# Nanobody variants against Arabidopsis CRRSP14

The target is putative cysteine-rich repeat secretory protein 14 (CRRSP14) from Arabidopsis thaliana, and the sequence used may represent one domain of it. The modelled binding site is a largely helical surface that mixes hydrophobic, polar and charged side chains.

Target sequence: LNMNNPYLYHKCSANQGEYKLGSLYKKSLDSGIQQLSKDNEVFRGGFVYMDHTDPNGTLRVYITFQCRGDIYGSHCRSCFATARAELFKRCPRDKAAIIWYDQCFLEFSSISTGGKINYDDNICIDTARARPNAKTHTGDDSVLEFLRLFENLTNIAVTKRNNFVKDVEKPALYAAGEKRFGNKKIYVMVQCTHDLTPRACVECVNHNVRQFQDCYEDKPVGLKKGARVLGRSCNFRFERYPFVNAKTSPNYLKF

The binder is a 124-residue nanobody (VHH), whose starting form cannot be placed reliably on the target.

Starting sequence: QVQLQESGGGLVQAGGSLRLSCTTSGFTFSYYAFSWFRQAPGEEREFVGAISWSGENTEYADSVKGRFTISRDNAKNTFYLQMNSLKTEDTAVYYCAADQTFYFYYNSSRYDYWGQGTQVTVSS

Computed backbone of the complex, before any changes:
Amino acid sequence: LNMNNPYLYHKCSANQGEYKLGSLYKKSLDSGIQQLSKDNEVFRGGFVYMDHTDPNGTLRVYITFQCRGDIYGSHCRSCFATARAELFKRCPRDKAAIIWYDQCFLEFSSISTGGKINYDDNICIDTARARPNAKTHTGDDSVLEFLRLFENLTNIAVTKRNNFVKDVEKPALYAAGEKRFGNKKIYVMVQCTHDLTPRACVECVNHNVRQFQDCYEDKPVGLKKGARVLGRSCNFRFERYPFVNAKTSPNYLKF
Amino acid sequence: QVQLQESGGGLVQAGGSLRLSCTTSGFTFSYYAFSWFRQAPGEEREFVGAISWSGENTEYADSVKGRFTISRDNAKNTFYLQMNSLKTEDTAVYYCAADQTFYFYYNSSRYDYWGQGTQVTVSS
Repeated sequence: LNMNNPYLYHKCSANQGEYKLGSLYKKSLDSGIQQLSKDNEVFRGGFVYMDHTDPNGTLRVYITFQCRGDIYGSHCRSCFATARAELFKRCPRDKAAIIWYDQCFLEFSSISTGGKINYDDNICIDTARARPNAKTHTGDDSVLEFLRLFENLTNIAVTKRNNFVKDVEKPALYAAGEKRFGNKKIYVMVQCTHDLTPRACVECVNHNVRQFQDCYEDKPVGLKKGARVLGRSCNFRFERYPFVNAKTSPNYLKF
Repeated sequence: QVQLQESGGGLVQAGGSLRLSCTTSGFTFSYYAFSWFRQAPGEEREFVGAISWSGENTEYADSVKGRFTISRDNAKNTFYLQMNSLKTEDTAVYYCAADQTFYFYYNSSRYDYWGQGTQVTVSS
């Protein structure tokens, strides 16, 4: 199996408090994670939002898991297993935590998050391991080509159903594509958590890309080397090389 | 310094047409999108329609779809709202709004720049 699924980032959210080993919260969290791990439909579809409760219905844990929109089945399950193990290792006592991998993310929380945009934590990741320091000038054509491709992909994500899944009319909330300009190519992906409405996804993605500009201040050199912005409800990635499987990406756009 | 100015409002009979203009100045970047909102007395501002920075994507509220058309002229820093088949319920103050983004927002609170509004009154 191709195991190229690097860790990207994690956050242990102290503002929701901690739980004790052996507590009802921990038991409910473990039960919810175990239930998720056995649900083949989650890995076939690549998304779940779970509202899980203890037997008495007094304590709730909310779990979100999503694979990248080109990742299904055993690859999605493998990413979940990795994310599960590392998330509890890195955040052993927090009531809320999230971990992002290249191919998926896993989140739990004591507060309901389903169907709502979470604007917290927009994390800029440069795959070159360092923040870009180079300056770019007004009118850089690669910036305009990125924005054009990003706009087209956003429209596809919120209007086109997943063409690999029958009988689901909701838009995929995922799109990836490539665009040639001159002798160069750029590759872009955009994805929202699948519990959002199409309009919420647009709102999230606009916020997310705005954070990308802020991450590099007035130096958008990341468009020359590649970058990604991780959000809790949406994310995007731009690279100079292919990074998704075009054959399994629904509605893949090629210019 | 960023300024938006609406024009073209007025009194019109039901079934008639108006064209609103929003002229912009003071933007330091080319990457902005525009939306029209409207507000009737005693009501909250409501989304009317929007156009992306490139002009390639437009969106309309269900209440105006098929009757209103948004366009932009980047050379003139102006965008437009063509309103046809006007109804009395279209009576409102119309506002243009802009933000430095490539797409657009549906939520009025996300826009940083607003015009002062232009009154549209549709009489029966």

Residues are numbered sequentially along each chain, not by an antibody scheme. Every structure and every effect on binding described here is computed rather than measured. Each design is made from, and compared with, the best one so far, called the working design.

Design 1. Carrying N57Q, the nanobody is predicted to bind more weakly than the starting sequence. The mutation keeps the amide of this CDR2 residue and extends it by one methylene group. Neither version has a dependable pose, so contacts cannot explain the loss.

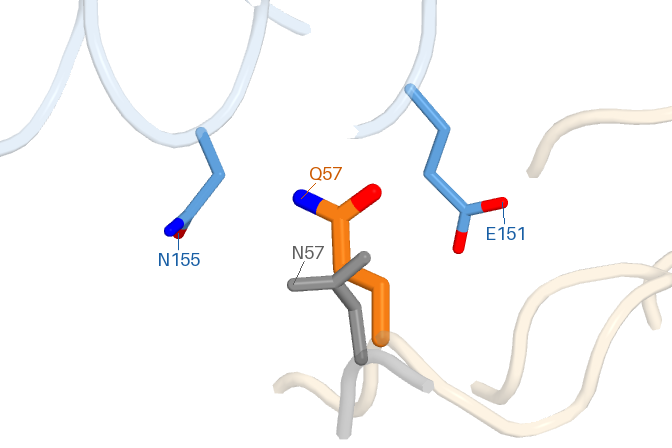
N57Q with target Glu151 and Asn155, showing the old side chain in gray, the new one in orange and target residues in blue. In every panel, a dashed line is a polar contact in that particular model; the description keeps to bonds found in a majority of the models.

Design 2. T101G is evaluated for its effect on binding, and the prediction is unfavorable. Glycine removes the side chain at this CDR3 position and may make the loop more flexible, although there is no trustworthy pose against which to check that idea.

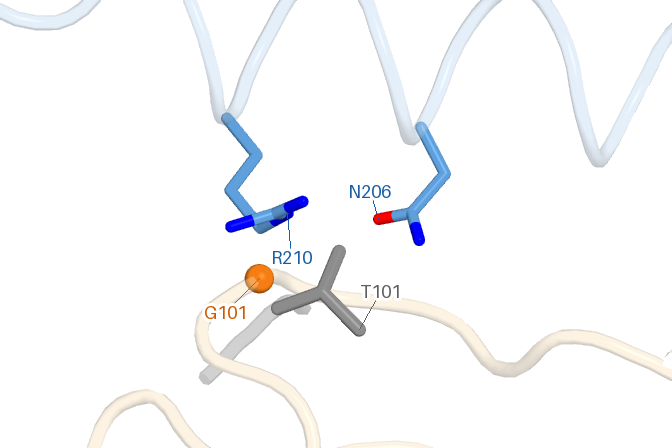
T101G with target Asn206 and Arg210.

Design 3. If S52N is made, the working design is expected to remain the better binder. A small hydroxyl in CDR2 gives way to a bulkier amide, and the placement is still too uncertain to suggest a cause. The starting sequence is retained.

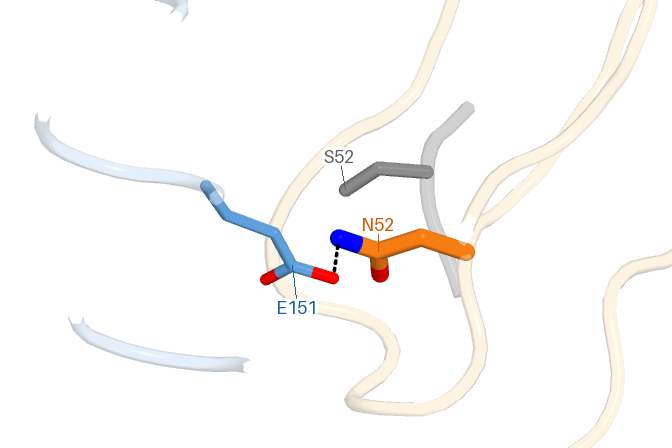
S52N with target Glu151.

Design 4. The T101S+F102Y variant shows better predicted binding and becomes the working design. A defined pose now appears, in which Tyr102 of CDR3 lies against target Leu147, Phe150, Glu151, Asn206 and Val209 and hydrogen-bonds to Thr154. Binder Ser101 only grazes target Asn206. Tyrosine plausibly suits this partly polar patch because it keeps the ring of phenylalanine and adds a hydroxyl, but the mutations arrive together and neither can be credited alone.

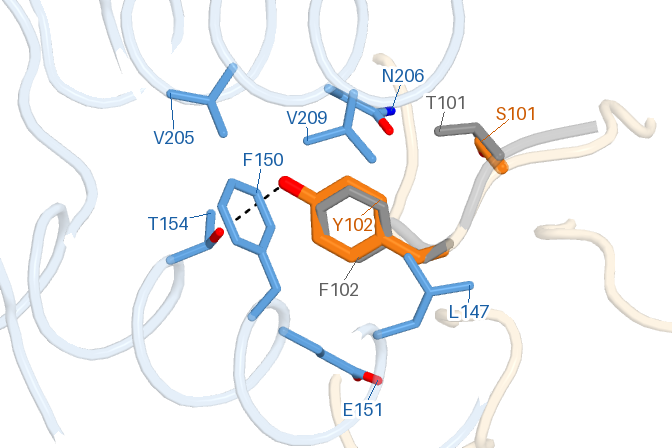
T101S+F102Y with target Leu147, Phe150, Glu151, Thr154, Val205, Asn206 and Val209.

Design 5. As a result of S101N, much of the predicted affinity is lost. Ser101 has only marginal contact with target Asn206, yet with asparagine the binder has no reliable placement. Since glycine also fares poorly in the starting background, the position may need a small hydroxyl-bearing side chain to support the shape of CDR3.

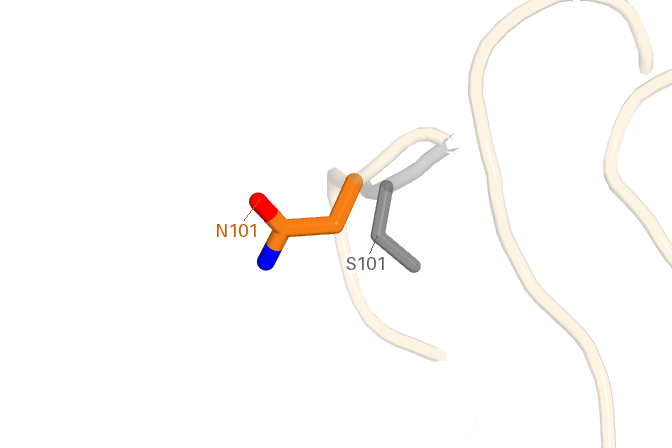
S101N, with the old binder laid onto the new pose and no target residue near enough to draw.

Design 6. Once Y102S is introduced, the nanobody is modelled as a far weaker binder. Serine keeps a hydroxyl but lacks the ring that rests on target Leu147, Phe150 and Val209, and it is probably too short to reach Thr154. The pose becomes uncertain, consistent with binder Tyr102 acting as an anchor.

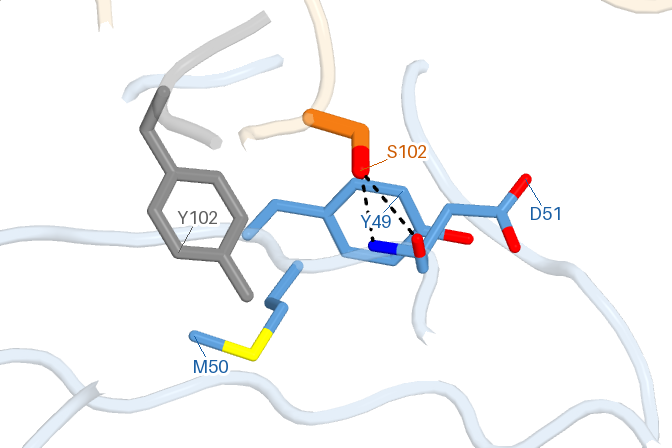
Y102S, with the old binder laid onto the new pose and target Tyr49, Met50 and Asp51 drawn.

Design 7. Carrying E59N, the binder is predicted to be far weaker than the working design. Glu59 in CDR2 forms a salt bridge with target Arg199. The shorter, neutral asparagine cannot supply that charge pairing, which may be why no convincing pose remains.

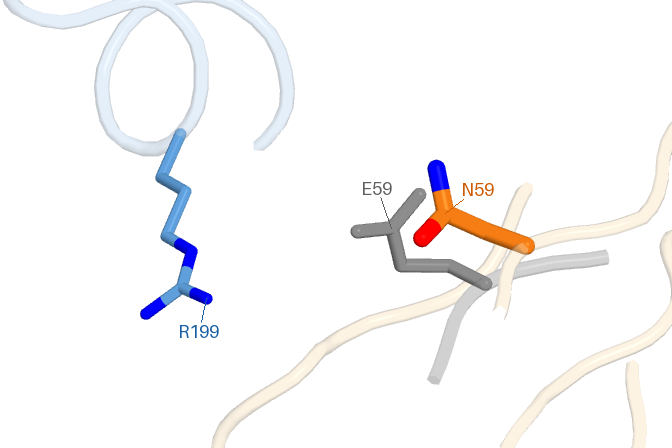
E59N with target Arg199.

Design 8. E59D is assessed next, and its computed effect on binding is strongly favorable. Asp59 keeps the salt bridge with target Arg199, and the backbone of framework Tyr60 gains a hydrogen bond to the same arginine. Binder Lys65 also comes near Arg199, a like-charge approach that is apparently tolerated. Aspartate and asparagine are similar in size, so their opposite outcomes point to the charge, while the shorter acid may let the backbone draw closer. E59D is carried forward.

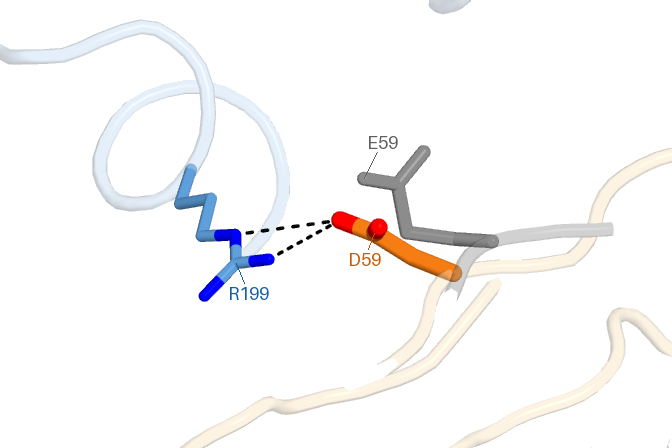
E59D with target Arg199.

Design 9. If Y105L is made, the working design is expected to stay the better binder by a wide margin. Tyr105 in CDR3 lies across target Glu203, Asn206 and His207 and hydrogen-bonds to the His207 backbone. Leucine still meets Glu203 and Asn206 but loses His207, suggesting that the reach of tyrosine matters. Elsewhere, binder Tyr31 parts from target Leu147 and Gln213, and binder Tyr103 from target Thr154. A new salt bridge between binder Arg110 and target Glu203 does not compensate.

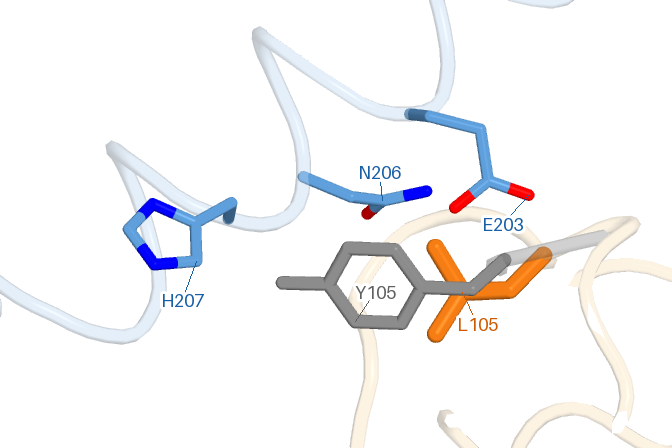
Y105L with target Glu203, Asn206 and His207.

Design 10. The Q100W variant shows what is probably poorer binding in the prediction. Gln100 in CDR3 only brushes target Arg210, whereas Trp100 rests against it, bonds to it through the backbone and hydrogen-bonds to Gln213. Binder Tyr31 trades its contacts with target Leu147 and Gln213 for a hydrogen bond to Asp140. The contacts do not clearly explain the result, and the mutation is not kept.

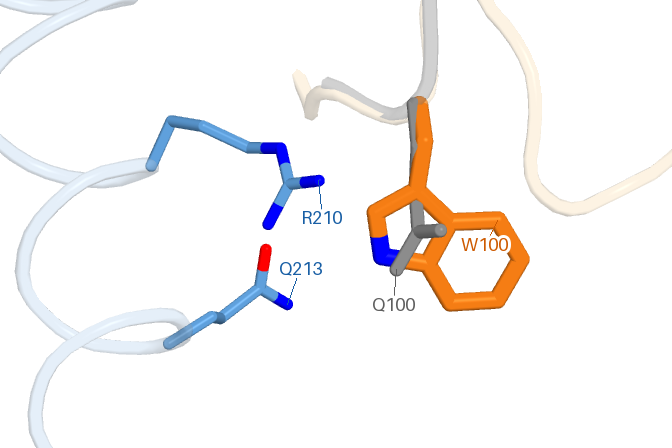
Q100W with target Arg210 and Gln213.

Design 11. As a result of Q100Y, predicted affinity is neither appreciably gained nor lost. In place of the light contact with target Arg210, Tyr100 lies along target Lys135, Thr136 and His137, with hydrogen bonds to Thr136 and His137. Binder Tyr31 shifts from target Leu147 and Gln213 to His137 and Gly139. The added contacts bring no net benefit, and the working design stands.

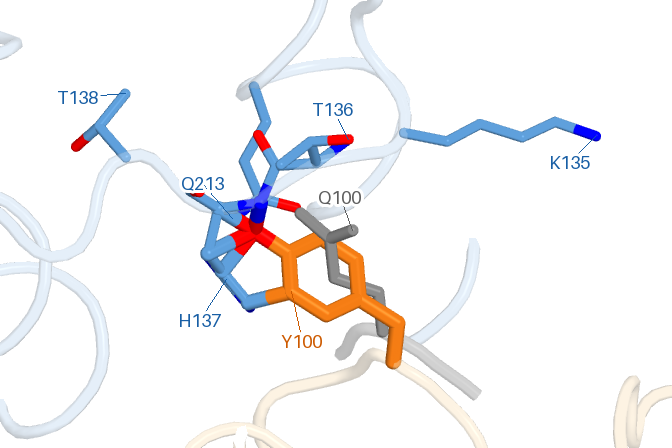
Q100Y with target Lys135, Thr136, His137, Thr138 and Gln213.

Design 12. Once Q100R is introduced, the nanobody is predicted to bind more tightly, and the mutation is carried forward. Like glutamine, Arg100 makes only slight contact with target Arg210, but the backbone of binder Tyr102 gains a hydrogen bond to target Asn206. Binder Tyr31 loses target Leu147 and Gln213, as it does with tryptophan and tyrosine, so that loss cannot distinguish the outcomes. The benefit may be indirect, through the way CDR3 is seated.

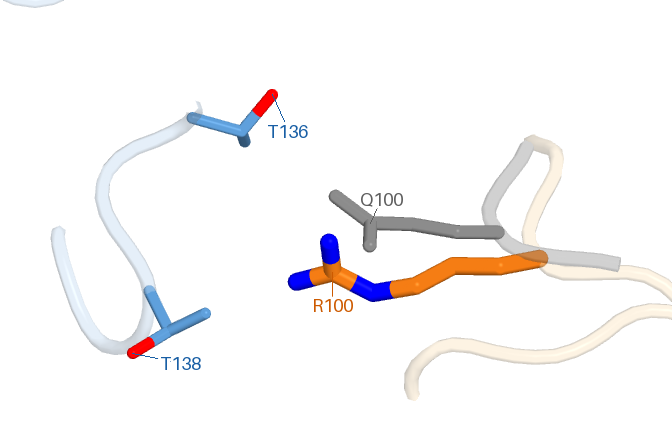
Q100R with target Thr136 and Thr138.

Design 13. Carrying W53H+Y102Q, the binder is expected to be far weaker than the working design. Trp53 in CDR2 covers target Leu144, Leu147 and Arg148 and hydrogen-bonds to Glu151, while binder Tyr102 occupies the patch around target Phe150, Val205 and Val209. With smaller, more polar residues at both positions, the pose is no longer credible. Lost hydrophobic packing is a likely cause, although the share of each mutation is unknown.

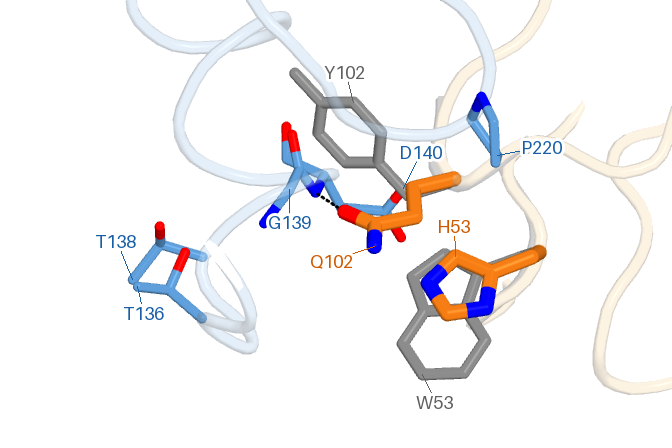
W53H+Y102Q, with the old binder laid onto the new pose and target Thr136, Thr138, Gly139, Asp140 and Pro220 drawn.

Design 14. Y105N is evaluated, and the predicted effect on binding is strongly unfavorable. Asn105 contacts and hydrogen-bonds to target Asn206 but gives up the packing of tyrosine against Glu203 and His207. Binder Ser101 and Tyr102 also lose their hydrogen bonds to Asn206. New contacts from binder Glu56, Asn57 and Arg100 to target Arg148, Glu151 and Gln213, respectively, do not make up the difference, nor does the separation of binder Lys65 from target Arg199. As both nonpolar leucine and polar asparagine fall short, the position appears to need a large aromatic side chain.

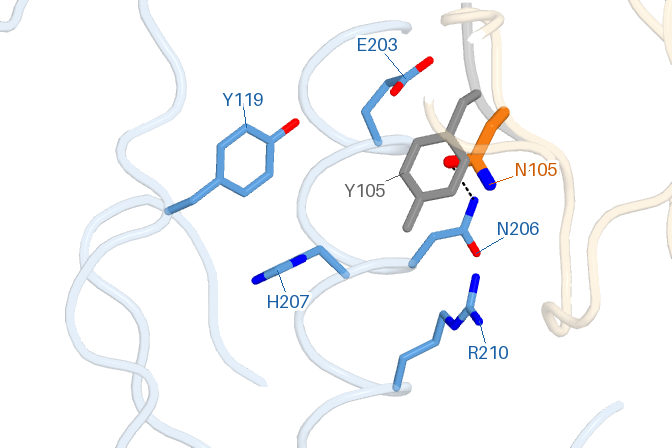
Y105N with target Tyr119, Glu203, Asn206, His207 and Arg210.

The best design overall is design 12, which carries E59D+Q100R+T101S+F102Y. It has a confidently modelled interface and is predicted to bind far better than the starting nanobody.

Final sequence: QVQLQESGGGLVQAGGSLRLSCTTSGFTFSYYAFSWFRQAPGEEREFVGAISWSGENTDYADSVKGRFTISRDNAKNTFYLQMNSLKTEDTAVYYCAADRSYYFYYNSSRYDYWGQGTQVTVSS

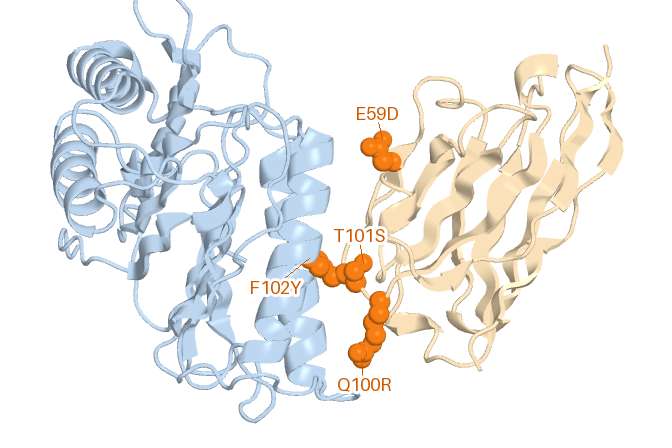
The whole final complex, with the target in pale blue, the binder in pale orange and the side chains that differ from the start as orange spheres.

For this target, the predictions favor an aromatic CDR3 spread over the helical surface. Binder Tyr102 combines ring packing around target Phe150, Val205 and Val209 with a hydrogen bond to Thr154. Binder Tyr105 spans target Glu203, Asn206 and His207, while binder Tyr103, Phe104 and Tyr106 gather around target Val202. Earlier in the loop, the preferred residues are arginine at 100 and a small serine at 101, which in the final model hydrogen-bonds to target Asn206. Binder Asp99, which is never varied, pairs with target Arg210.

In CDR2, the predictions favor a short acid at 59 facing target Arg199. Binder Trp53 covers the target's Leu144 and Leu147, and joins Ser52, Ser54 and Asn57 in hydrogen bonding to target Glu151. The changes to avoid, on these predictions, are neutralizing position 59, replacing the rings at 102 or 105 with smaller side chains, and placing asparagine at 101. Glycine at 101 and longer side chains at 52 or 57 are also disfavored, though tested only in the starting background, and aromatic residues at 100 add contacts without improving computed binding.